The target is a bacterial helix-turn-helix transcriptional regulator.

Target sequence: MTDTVRDIFLAFVRVHILYHAAHERIFGAGMAEELGRHGYTLSPGTLYPLLHRLELEGLLVSESEVVGGKVRKYYVATDRGREVLAEIRPKLSELVGEALPHEPNAAARTKSSRTTRR

Starting nanobody, numbered sequentially along the chain: QVQLVESGGGVVQPGRSLRLSCAASGSLSSNTIMGWYRQAPGKQRELVASIFSSGDEINYADSVKGRFTISRDNSKNTMYLQMNSLKPEDTAVYYCYAFEFDASGKYFSDDEEYWGQGTQVTVSS

Predicted structure:
């Protein structure tokens, strides 16, 4: 994987993390499993620094709980994290419209395209 | 088990410097994130700096960038936070923190979080 492709995928991972943290409490192992369902296989050595960086940036806040005799760190999105997620959404919509290989409403446009001679 | 012991806190005037130390007793795995949290009265604690065990990945909160420097001496199992140009808003209890995860780096089990007792930093006129 090139450095550029890795950086892009890690940016997508950060958006996934913000989204889930805005809707529920997340923790490392649970987030790794969720990312795995989206095709991202991250090691603890990659995921935990990402979580800590998001906390340092003020986008997440953490709390600690004892679960099964061990301390588990949970993250939730801050108000700033929710604002950032909201700022990202329109840019994602624009990017999807340009980057994906198919056009929405192809059937409707086929009618219109056939008649656009003037 | 691992214990973290902070030192170096104190009372200083604005614009001055302090250096915090965090000594780890016991053995930490090669996959450890260390850092400093701080908590002012009535506020949530906040992570201000972190360093991966290799020293290759260092991150800072925006509020301390350019003023604080985190470093680690792995041979002494000690982490440092050099705090320059201190401001009254830096007043807080500073906690040494370590997050240890699976030595293989492949599984998300057996993760452990360690906290120091805290050291007071007061920046006052």
């Amino acid at each position: 994987m090139t450095d550029t492709v890795r950086d892009i995928f890690l940016a997508f991972v950060r958006v996934h993390i913000l989204y889930h943290a805005a809707h529920e409490r997340i923790f490392g192992a649970g987030m790794a499993e969720e990312l795995g369902r989206h095709g991202y296989t991250l090691s603890p050595g990659t995921l935990y620094p990402l979580l800590h960086r998001l906390e340092l940036e003020g986008l997440l806040v953490s709390e600690s709980e004892v679960v099964g005799g061990k301390v588990r760190k949970y993250y939730v999105a801050t108000d700033r994290g929710r604002e950032v997620l909201a700022e990202i959404r329109p840019k994602l919509s624009e990017l999807v419209g340009e980057a994906l290989p198919h056009e929405p409403n192809a059937a409707a446009r086929t009618k219109s395209s056939r008649t656009t001679r003037r | 088990q691992v214990q973290l012991v902070e030192s170096g806190g104190g009372v200083v005037q604005p614009g001055r410097s302090l250096r915090l130390s965090c000594a780890a007793s016991g053995s930490l795995s090669s996959n450890t994130i260390m850092g400093w949290y701080r908590q002012a009265p009535g506020k949530q604690r906040e992570l201000v700096a972190s360093i991966f065990s290799s020293g290759d990945e260092i991150n800072y909160a925006d509020s301390v960038k350019g003023r604080f420097t985190i470093s680690r001496d792995n041979s002494k199992n000690t982490m440092y936070l050099q705090m320059n140009s201190l401001k009254p808003e830096d007043t807080a209890v500073y906690y040494c923190y370590a997050f240890e995860f699976d030595a293989s780096g492949k599984y998300f089990s057996d993760d452990e979080e360690y906290w120091g007792q805290g050291t007071q930093v007061t920046v006052s006129s």

All structures and binding changes here are computational predictions, not measurements.

The binder's Glu112, in CDR3, makes no steady target contact. Would ordering E112D give me a better binder?

Result: No, a far worse one is predicted, with no reliable binding pose. The contacts do not explain this, though the shorter side chain may disturb the loop's shape. Glu112 stays.

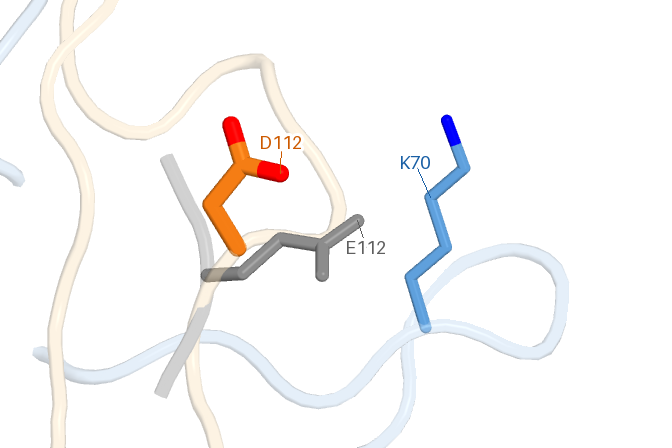
E112D near target Lys70, with the old side chain gray, the new one orange and target residues blue. Throughout, dashed lines are the polar contacts of just the one model drawn; the text follows the consensus of the predictions, so the two can differ.

Next door, Asp111 hydrogen-bonds to and rests against Tyr48 on a target helix. How does D111E affect recognition?

Result: Predicted recognition improves greatly, making this mutant the best design so far. Glu111 makes the same contacts, so the cause is unclear. Perhaps aspartate holds its charge awkwardly close to the ring.

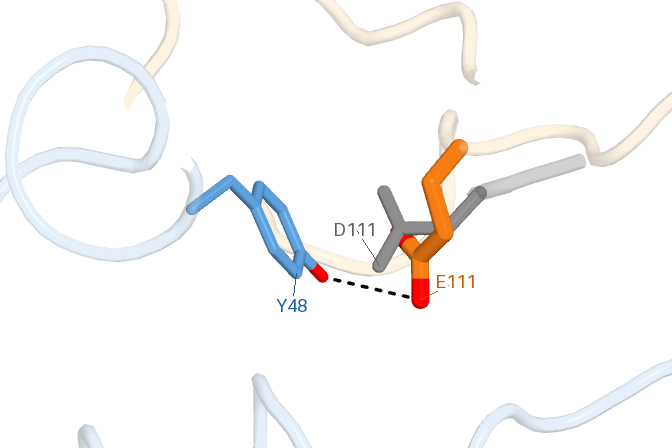
D111E with target Tyr48.

Tyr97, in CDR3, lies against target His52 and hydrogen-bonds to both it and Lys73. Is Y97D likely to harm binding?

Result: Yes, severe harm is predicted, and no dependable pose emerges. Aspartate could complement a lysine's charge, but probably lacks the reach and ring surface to bridge these residues. Tyr97 stays.

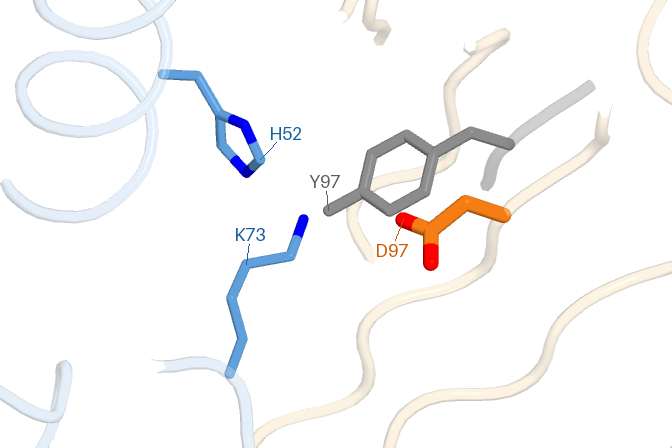
Y97D with target His52 and Lys73.

Phe108, in CDR3, nestles among target Gly28, Ala29, Ala32, Ser43, Pro44, Leu47 and Tyr48. Would F108L give me a better binder?

Result: No, a much worse one in the model. Leucine retains only Ala29 and Tyr48, and the pose shifts, rearranging other contacts. It probably cannot fill this largely nonpolar pocket, so Phe108 stays.

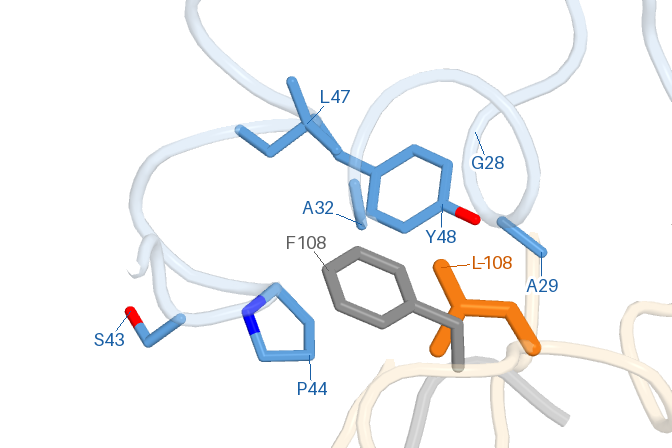
F108L with target Gly28, Ala29, Ala32, Ser43, Pro44, Leu47 and Tyr48.

The binder's Glu111 touches and hydrogen-bonds to target Tyr48. What does E111T do to recognition?

Result: Predicted recognition is essentially the same, and Glu111 is retained. Threonine still touches Tyr48 without the hydrogen bond, while the binder's Phe108 backbone gains one to that tyrosine. A negative charge seems unnecessary here.

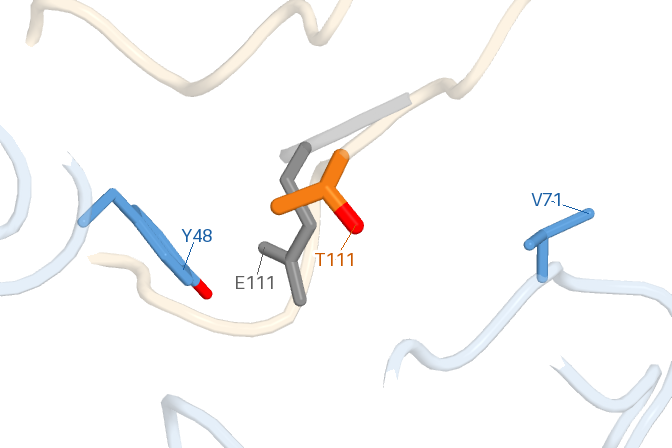
E111T with target Tyr48 and Val71.

Asp102, in CDR3, only grazes target Pro44. Is D102N likely to be harmful?

Result: No, it is predicted to be neutral. Asparagine grazes Pro44 too, suggesting that this peripheral charge matters little. Asp102 stays.

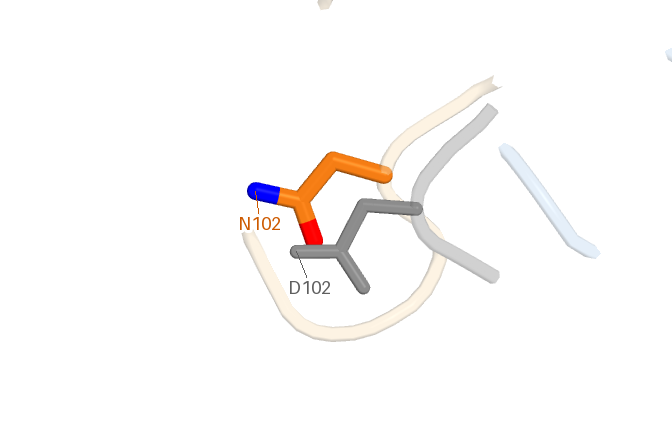
D102N, with no target residue close enough to draw.

Asn59, in CDR2, rests on the target's helical Leu56. Would ordering N59W get me a better binder?

Result: No, the prediction is far worse and offers no trustworthy pose. Although tryptophan can suit a leucine neighbour, its rigid bulk may not fit here. The edit is dropped.

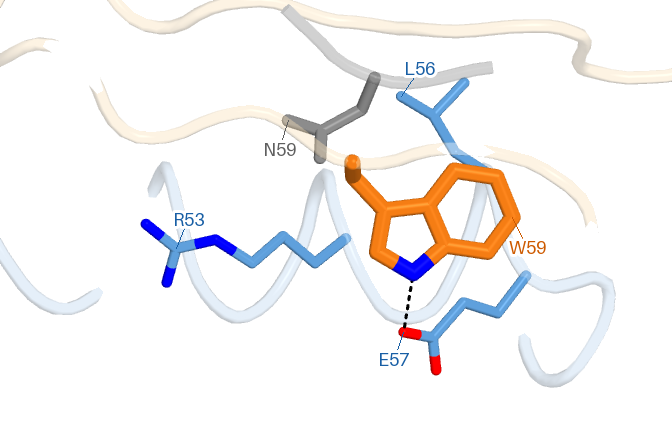
N59W with target Arg53, Leu56 and Glu57.

Met34, in CDR1, has no lasting contact with the target. How does M34L affect recognition?

Result: Predicted recognition improves, and this becomes the best design so far. Leu34 makes no steady contact either, but the binder's framework Arg45 gains a hydrogen bond to target Ser62 and packing against Glu63. The effect is presumably indirect, perhaps through the nanobody's core.

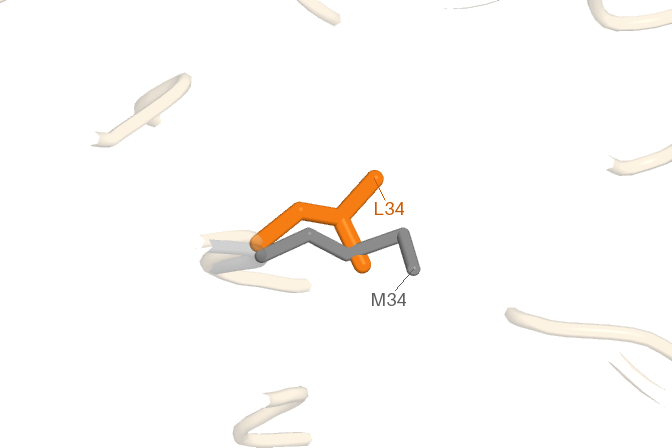
M34L, with no target residue near enough to show.

Phe52, in CDR2, lies against target His52 and Arg53. Is F52K likely to harm binding?

Result: Yes, the predicted harm is large. Lysine finds no steady contact, and the salt bridge from binder Glu57 to target Arg53 is among the losses. Trading a flat ring for a positive charge probably suits this arginine poorly. Phe52 stays.

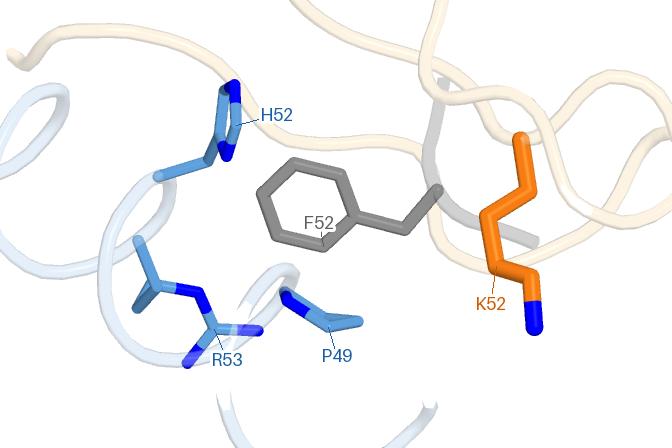
F52K with target Pro49, His52 and Arg53.

Ser50, in CDR2, just brushes target Leu56. Would S50Q give me a better binder?

Result: No, a worse one is predicted. Glutamine does pack against Leu56, but binder Arg45 loses hold of target Ser62 and Glu63. The longer side chain may nudge the partners out of alignment. Ser50 stays.

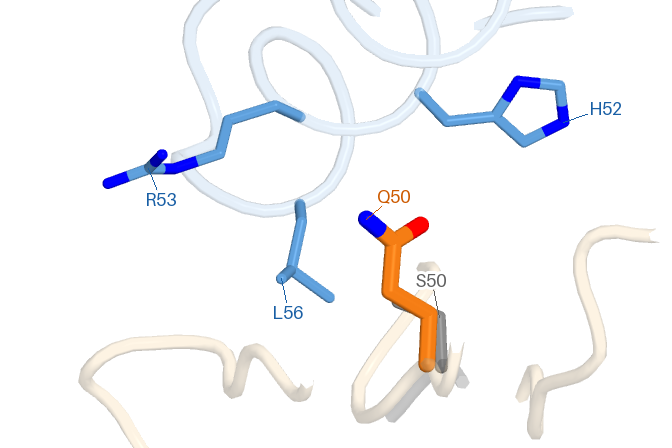
S50Q with target His52, Arg53 and Leu56.

Glu113, in CDR3, reaches the target's strands, hydrogen-bonding to Ser64 and forming a salt bridge with Lys73. What does E113D mean for recognition?

Result: Predicted recognition suffers badly. Aspartate keeps the Ser64 bond and touches Val71 but loses Lys73, and binder Arg45 again leaves target Ser62 and Glu63. The charge is unchanged, so reach probably matters. Glu113 stays.

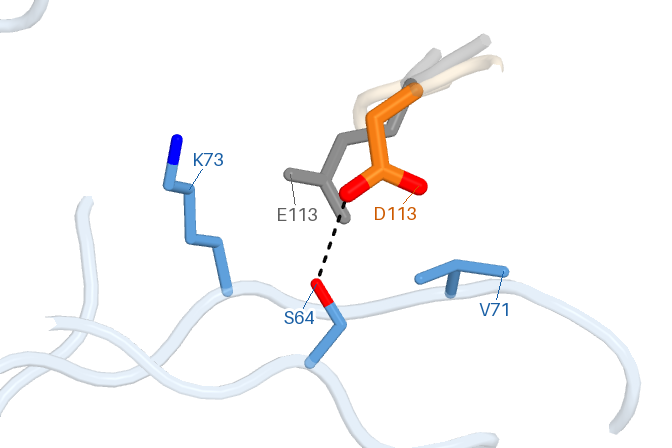
E113D with target Ser64, Val71 and Lys73.

Phe101, in CDR3, covers Pro44, Gly45 and Tyr48 at the start of a target helix. Is F101L likely to be harmful?

Result: Yes, very harmful in the model, which cannot place the mutant with confidence. Glycine leaves the helix backbone exposed, and a flat ring probably covers it better than branched leucine. Phe101 stays.

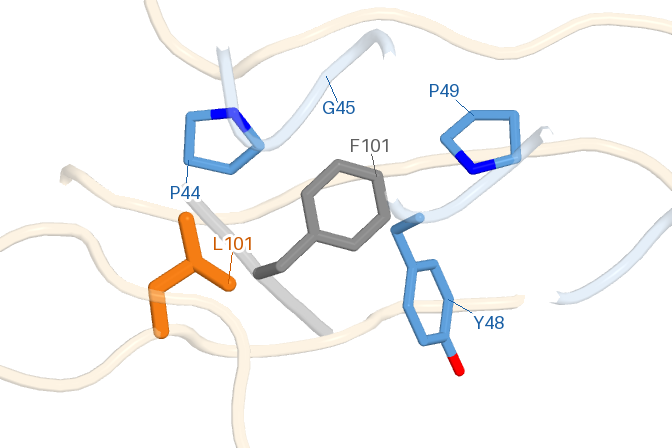
F101L with target Pro44, Gly45, Tyr48 and Pro49.

Nearby, the binder's Phe99 sits against target Tyr48 and His52. Would ordering F99V give me a better binder?

Result: No, a far worse one is expected, with no convincing pose. Valine is likely too small to span these rings, a helical turn apart. Phe99 stays.

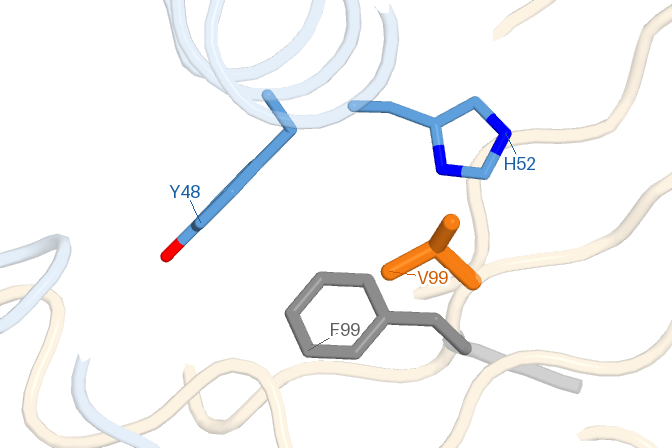
F99V with target Tyr48 and His52.

Back in CDR2, Asn59 still touches target Leu56. How does N59R affect recognition?

Result: Predicted recognition improves, and the mutant takes over as the best design so far. Arg59 sits near target Arg53, a like-charge pairing that cannot readily explain the gain. Binder Phe52 now packs against Leu56, so flexible arginine may permit a fit that tryptophan does not.

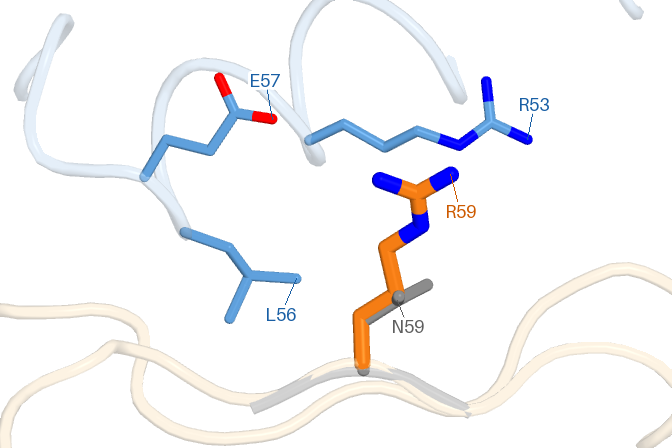
N59R with target Arg53, Leu56 and Glu57.

Tyr107, in CDR3, makes only glancing contact with target Pro44. Is Y107K likely to harm binding?

Result: No, the predicted effect is neutral. Lysine also skims Pro44, probably leaving its charge in solvent. Tyr107 is retained.

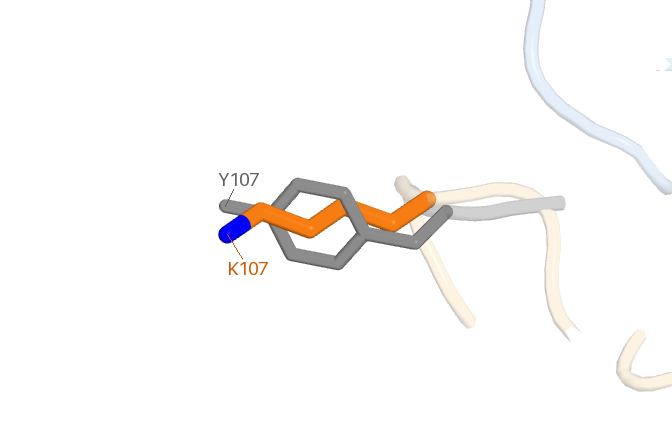
Y107K, with no target residue close enough to draw.

Ser109, in CDR3, has no steady partner on the target. Would S109G give me a better binder?

Result: No, an equivalent one is predicted, so Ser109 stays. Glycine brushes target Lys70, and binder Glu113 gains contact with target Val71. Binder Arg45 loses target Ser62 and Glu63, which suggests those contacts alone do not decide an outcome.

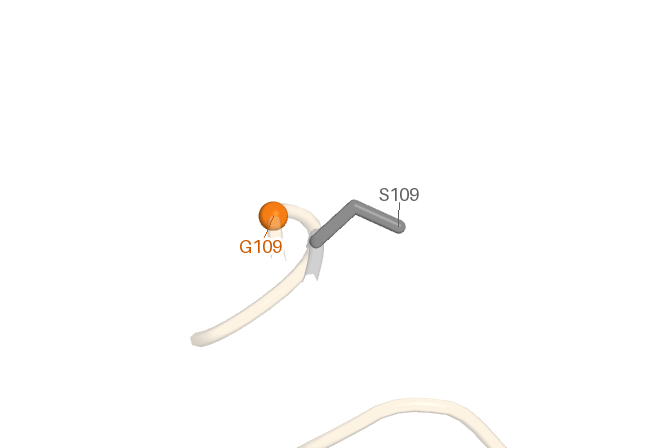
S109G, with no target residue near enough to show.

The binder's Tyr97 still links target His52 and Lys73. What does Y97I do to recognition?

Result: Predicted recognition falls sharply. Isoleucine scarcely reaches His52 and cannot form either hydrogen bond. Binder Phe99 also loses target His52, and binder Glu113 its bond to target Ser64. Together with the aspartate mutant, this suggests a need for both ring and hydroxyl. Tyr97 stays.

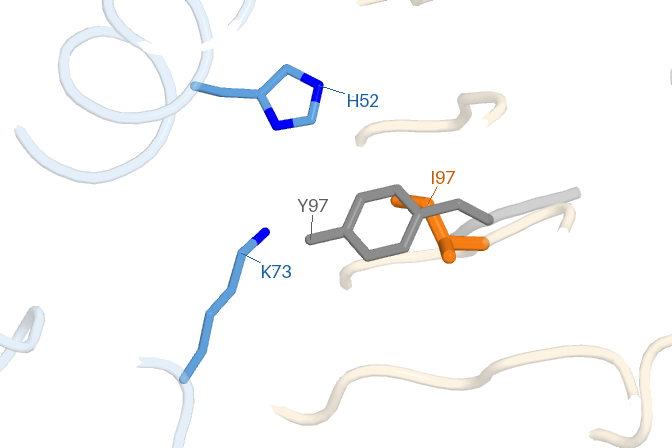
Y97I with target His52 and Lys73.

The binder's Tyr107 lightly brushes target Pro44. Is Y107M likely to be harmful?

Result: No, it is expected to be neutral, and the edit is not kept. Methionine makes the same faint contact, so this position appears to tolerate varied chemistry.

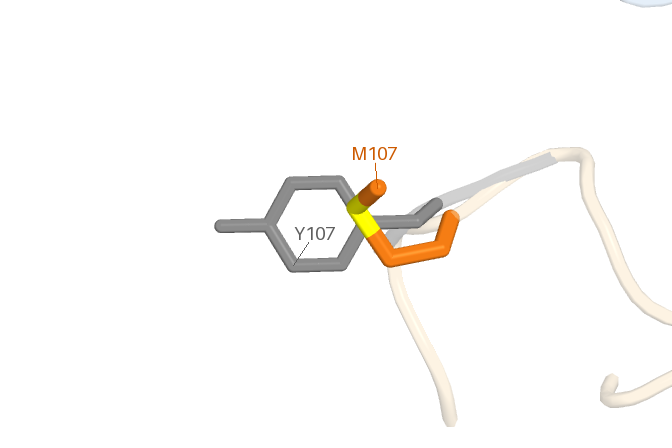
Y107M, with no target residue close enough to draw.

The best design overall carries D111E, M34L and N59R, and is predicted to bind far better than the start, with a confidently modelled interface.

Final sequence: QVQLVESGGGVVQPGRSLRLSCAASGSLSSNTILGWYRQAPGKQRELVASIFSSGDEIRYADSVKGRFTISRDNSKNTMYLQMNSLKPEDTAVYYCYAFEFDASGKYFSDEEEYWGQGTQVTVSS

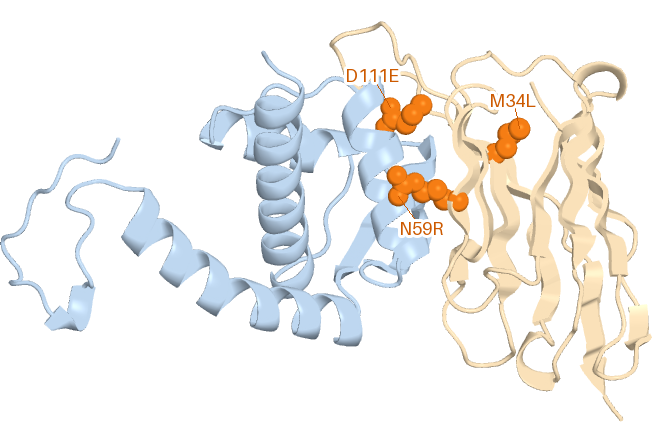
The final complex, with the target pale blue, the binder pale orange and side chains that differ from the start as orange spheres.

For this target, the predictions favor aromatic rings along the helix running from Pro44 to Leu56. The binder's Phe108 fills the pocket beside target Tyr48, Phe101 covers the helix's start, Phe99 spans Tyr48 and His52, and Phe52 lies over His52 and Arg53. Polar contacts appear to need reach: binder Tyr97 links target His52 and Lys73, while Glu113 pairs with Lys73 and Ser64. The binder's Ile33, Tyr37, Arg45 and Leu47 also contact the target but are untested.

Elsewhere on the binder, the predictions favor glutamate or threonine at 111, leucine at 34, arginine at 59 and the small serine at 50. Positions 102, 107 and 109 tolerate the substitutions tried. They argue against replacing the central rings with smaller or charged side chains, putting tryptophan at 59, or shortening Glu112 or Glu113 to aspartate, even though Glu112 makes no steady target contact.